Nanobody substitutions against a bacterial biotin carboxyl carrier protein

The target was the biotin carboxyl carrier protein subunit of a bacterial acetyl-CoA carboxylase, or possibly one domain of it. The site spanned strands bearing both hydrophobic and charged side chains, together with neighbouring, largely polar loops. All structures described here were computed rather than measured, as was every gain, loss or lack of change in binding.

Target sequence: MRKEKEPGYLNIDSTLYKTRLSPKYENRKPYEPVNPNLVRSYIPGTIIEVLVQAGQKVNPGDDLLVLDAMKMKNLIKCRIKGKIKKVNVSPGDKVSKGEILIETDPEL

Starting nanobody: QVQLVESGGGSVQPGGSLRLSCVVSGYTFSLKSVGWFRQVPGKGLEWVSGILRRIDFTYYADSVKGRFTISQDNAKNTVYLQMNSLKPEDTAMYYCAASKGGIRSIYNIDYWGKGTQVTVSS

Residues are numbered sequentially along each chain, not by an antibody scheme. In the starting model, the binder's CDR2 lay across target residues I48, E49, L51, D63, V66, K73 and L75. K32 in CDR1 met the target's V50 and L51, while CDR3 reached its loops at L51, Q56, G61 and D63. This design was the initial running best.

The first variant, L52I+I55M in CDR2, was predicted to diminish binding greatly. Binder L52 had rested against target L51, and I55 against target I48, V66 and K73. The variant could not be placed reliably on the target, so its contacts were unknown. Both substitutions kept hydrophobic character, suggesting a problem of shape, but this variant alone could not show which was responsible.

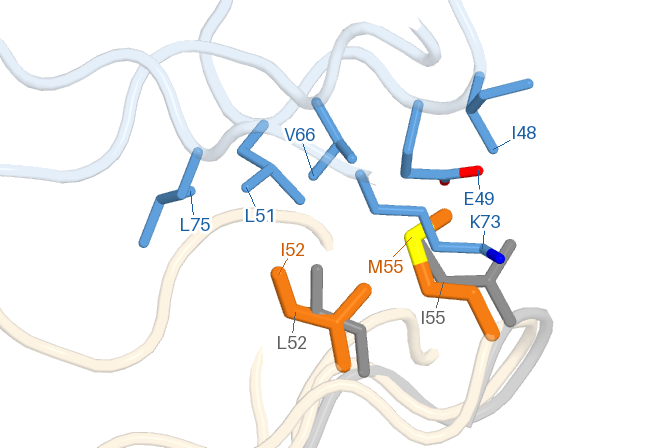
L52I+I55M is shown near target I48, L51, V66 and K73, with old side chains in gray, new ones in orange and target residues in blue. Dashes in these pictures mark polar contacts in a single prediction; a bond that most other predictions lack is treated as absent in the text.

R54S, also in CDR2, diminished predicted binding. The arginine had formed a salt bridge with target E49 and a hydrogen bond to the backbone of target I48. Serine offered only a hydrogen bond to E49, probably a poor replacement for arginine's charge and reach.

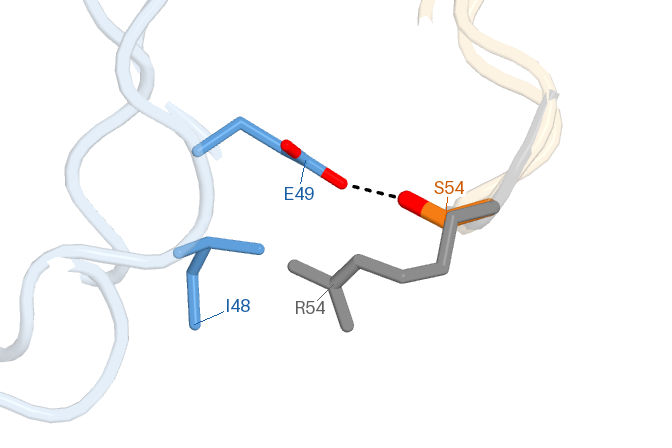
R54S is shown beside target I48 and E49.

Y59K+I103V, spanning CDR2 and CDR3, was predicted to diminish binding. Binder Y59 had hydrogen-bonded to target D63 and lain against D63 and L75. Lysine kept that packing and formed a salt bridge with D63, but binder R104 lost its own bridge to D63 and its hydrogen bond to the target's G61 backbone. Binder position 103 went from grazing D63 to having no stable contact. The lysine may have competed with R104, although its effect was not isolated.

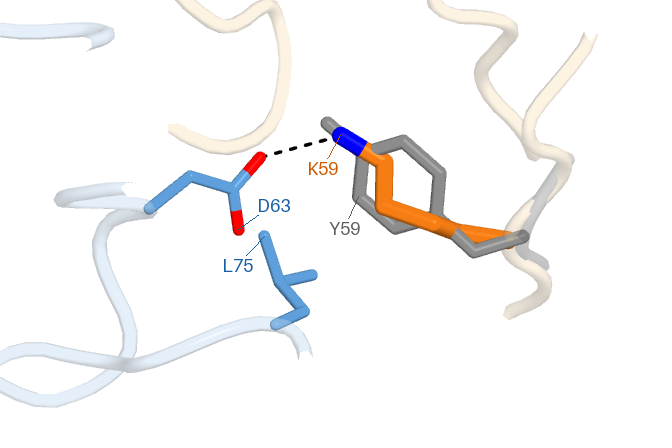
Y59K is shown with target D63 and L75.

For Y59R+Y107H, the computed result was diminished binding. The new arginine paired with target D63 and stayed against L75, but sat close to the target's positively charged K77. In CDR3, histidine only brushed target N59, as the tyrosine had. Binder R104 again lost its links to G61 and D63, reinforcing the inference that a positive charge at position 59 displaced an existing interaction.

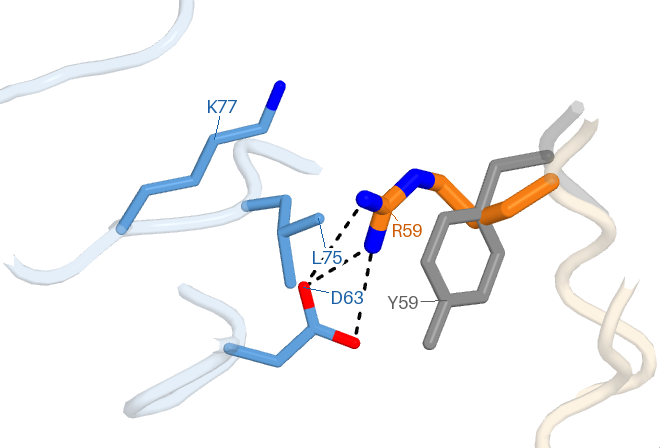
Y59R appears among target D63, L75 and K77.

Y59S was predicted to diminish binding sharply, and no dependable bound arrangement emerged. Serine retains a hydroxyl group, but was probably too short to reach target D63 or cover L75 as the tyrosine had.

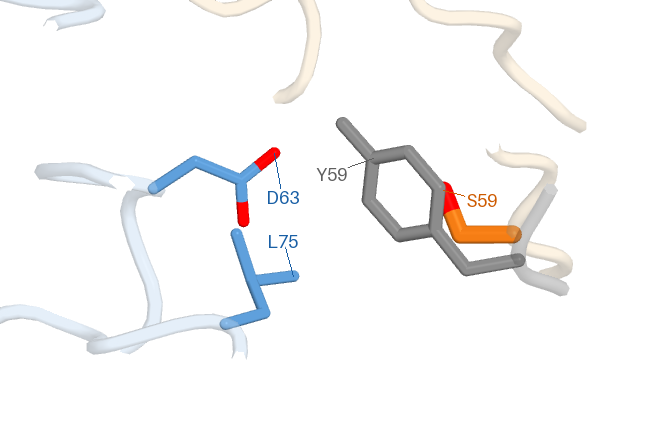
Y59S is shown next to target D63 and L75.

The CDR3 pair I106V+N108L was predicted to boost binding. Binder position 106 had no lasting target contact before or after. N108 had hydrogen-bonded to target Q56, whereas leucine only skimmed Q56 and D62. Between the substitutions, binder Y107 gained hydrogen bonds to target N59 and D62. Elsewhere, binder Y59 lost its packing against D63, and R104 its bond to the G61 backbone. CDR3 may have settled more favorably against the target's loops, though neither substitution could be credited alone. Both were carried forward in the new running best.

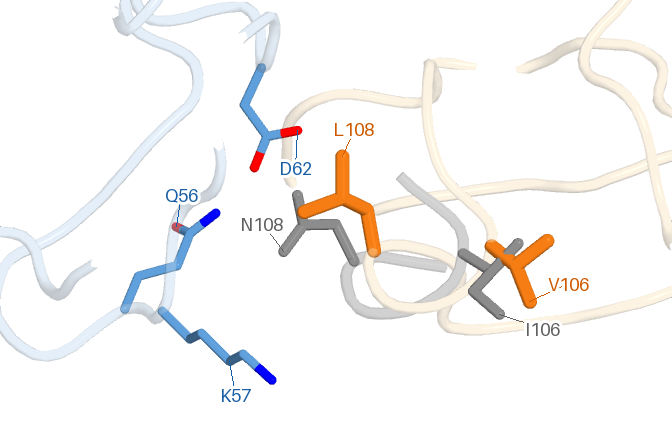
I106V+N108L is shown with target Q56, K57 and D62.

With R54G, predicted binding was greatly diminished. Glycine removed the side chain that had engaged target E49 and the I48 backbone, and the complex could not be modelled with confidence. Added flexibility in CDR2 may explain why it fared worse than serine had.

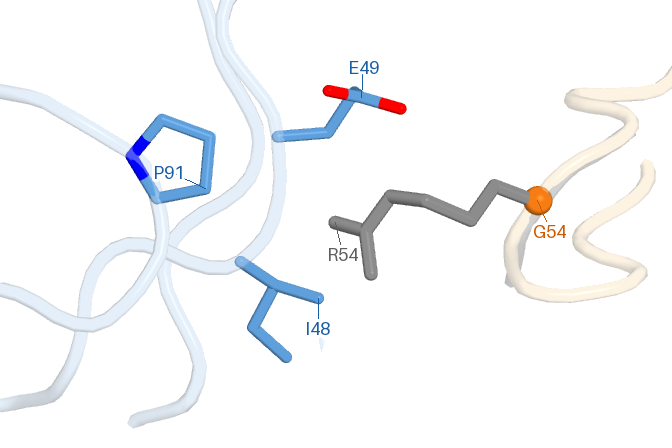
R54G is laid onto the earlier design's pose near target I48, E49 and P91.

R104T in CDR3 was expected to diminish binding. Arginine had formed a salt bridge with target D63 despite the nearby positive charge of K77, while threonine made only glancing contact with G61 and D63. Binder K32 and Y59 regained packing against target L51 and D63, respectively, which apparently did not make up for the lost charge pair.

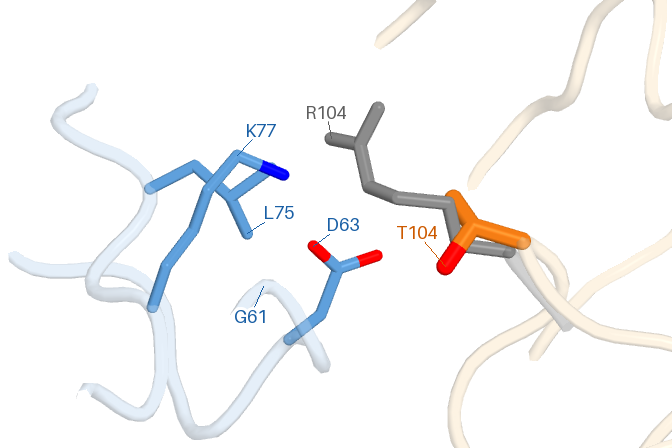
R104T is shown among target G61, D63, L75 and K77.

L108Y+I109M in CDR3 diminished computed binding severely. Binder L108 had lightly touched target Q56 and D62, and I109 had made no consistent contact. The variant had no reliable placement, and those sparse earlier contacts did not explain so large a drop.

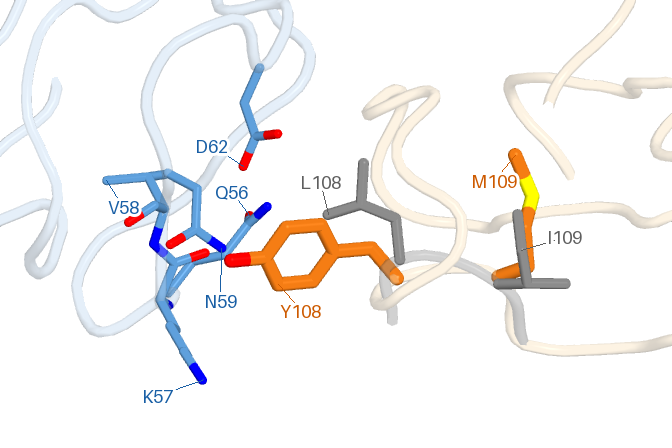
L108Y+I109M is overlaid on the earlier design's pose beside target Q56, N59 and D62.

Y107M was predicted to diminish binding. The tyrosine had lain against target N59 and hydrogen-bonded to N59 and D62, whereas methionine made no stable contact. Binder I55 picked up packing against target K73. A nonpolar side chain at position 107 may have been a poor match for this polar target loop.

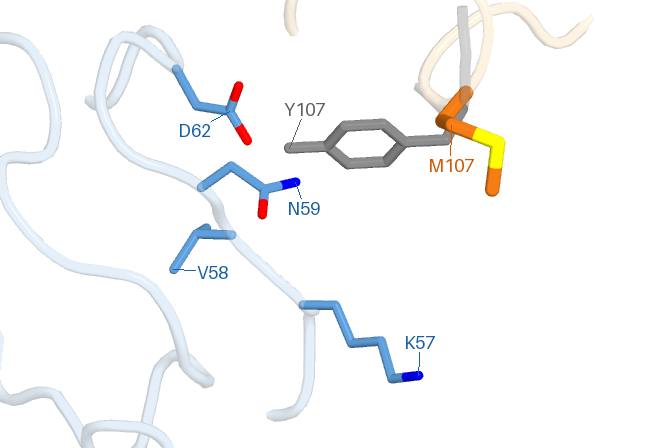
Y107M is shown near target K57, V58, N59 and D62.

G102D+Y107T, both in CDR3, greatly diminished predicted binding and left the binder's placement uncertain. The backbone of G102 had hydrogen-bonded to that of target L51, a close approach that an added side chain could obstruct. Threonine also removed the ring that had met target N59, so the loss could not be assigned to either substitution.

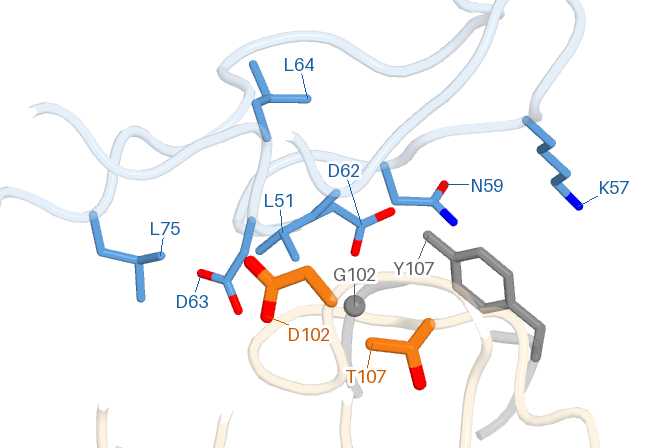
G102D+Y107T is laid onto the earlier design's pose with target L51, N59, D62 and D63.

Y107D left predicted binding essentially unchanged, and the running best kept its tyrosine. Aspartate only grazed target N59, without the hydrogen bonds to N59 and D62. The contacts did not explain why this was tolerated, but the result argued against blaming the methionine outcome on lost hydrogen bonds alone.

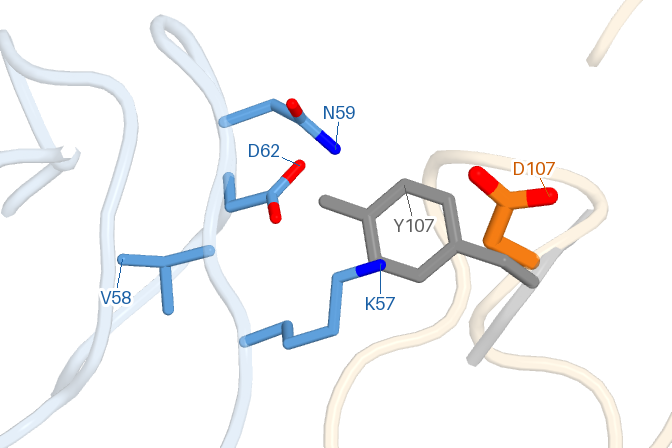
Y107D appears beside target K57, V58, N59 and D62.

I55N in CDR2 was predicted to diminish binding by a wide margin. In the running best, the isoleucine sat against target I48 and V66, and with asparagine no trustworthy complex emerged. An amide of similar size was presumably too polar for this hydrophobic patch.

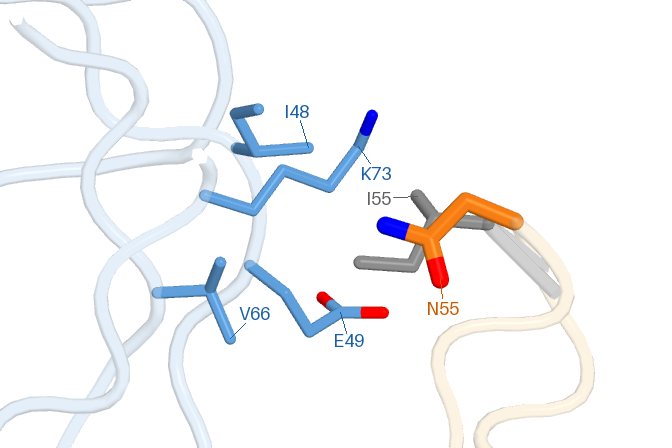
I55N is overlaid on the earlier design's pose near target I48, V66 and K73.

Modelled binding was steeply diminished by L52R+R54Y, which also lacked a reliable bound arrangement. The pair put a charge where leucine had met target L51 and removed the charge that had complemented target E49. Either change could have been damaging.

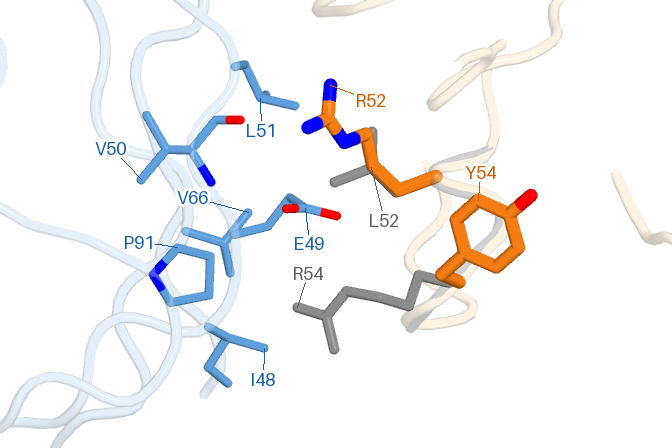
L52R+R54Y is laid onto the earlier design's pose among target I48, E49, V50 and L51.

L52I on its own was predicted to boost binding and joined the running best. Isoleucine rested against target L51 just as leucine had, so the contacts did not reveal the reason, though its different branching may have fitted better. This pointed to I55M as the likelier liability in the first variant, with the caveat that CDR3 had changed in between.

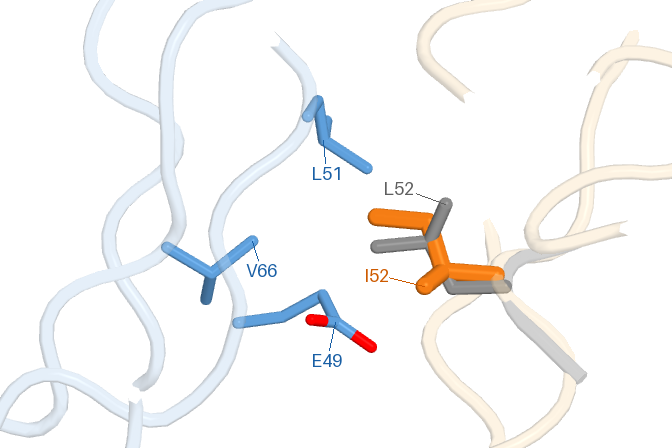
L52I is shown with target E49, L51 and V66.

R104H diminished predicted binding. The salt bridge to target D63 gave way to faint contacts with G61, D63 and K77. As with threonine, binder K32 and Y59 gained packing against target L51 and D63. Histidine is shorter than arginine and mostly uncharged at neutral pH, so both replacements suggested a need for a long, positive side chain here.

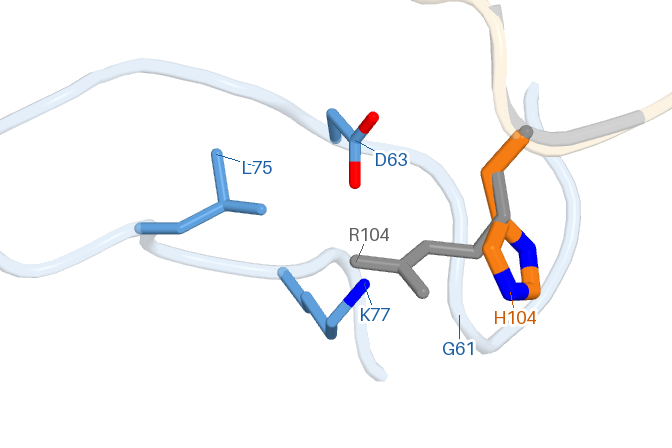
R104H is shown beside target G61, D63, L75 and K77.

The best design overall carried L52I+I106V+N108L. Together these were predicted to boost binding greatly over the start, and the interface was modelled with confidence.

Final nanobody: QVQLVESGGGSVQPGGSLRLSCVVSGYTFSLKSVGWFRQVPGKGLEWVSGIIRRIDFTYYADSVKGRFTISQDNAKNTVYLQMNSLKPEDTAMYYCAASKGGIRSVYLIDYWGKGTQVTVSS

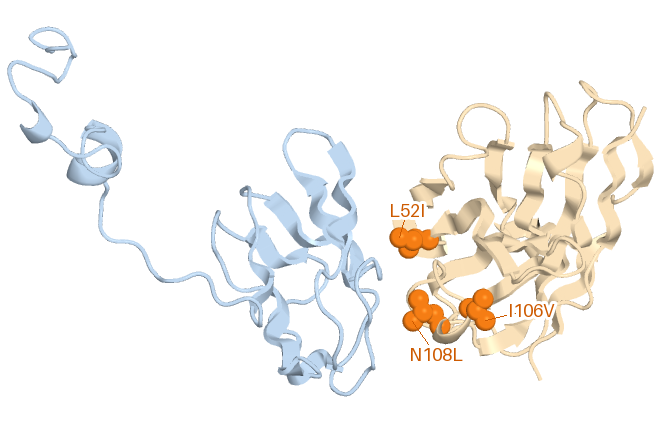
The whole final complex is shown with the target in pale blue, the binder in pale orange and side chains that differ from the start as orange spheres.

The predictions favored a hydrophobic CDR2 centre, with I52 against target L51, I55 against I48 and V66, and F57, which was never varied, against K73 and L75. Around it they favored long, positive side chains facing the target's acids, R54 at E49 and R104 at D63, plus a neutral Y59 able to reach both D63 and L75. Binder K32, also unvaried, engaged target E49 and the V50 backbone in the final model, while G102 bonded to the L51 backbone. In CDR3, V106 and L108 were favored as a pair, and position 107 accepted tyrosine or aspartate better than methionine.

The predictions argued against shortening R54, Y59 or R104, or placing a polar residue at position 55. On the less certain evidence of paired substitutions, they also discouraged methionine at 55, a positive charge at 52 or 59, aspartate at 102, and the combination L108Y+I109M.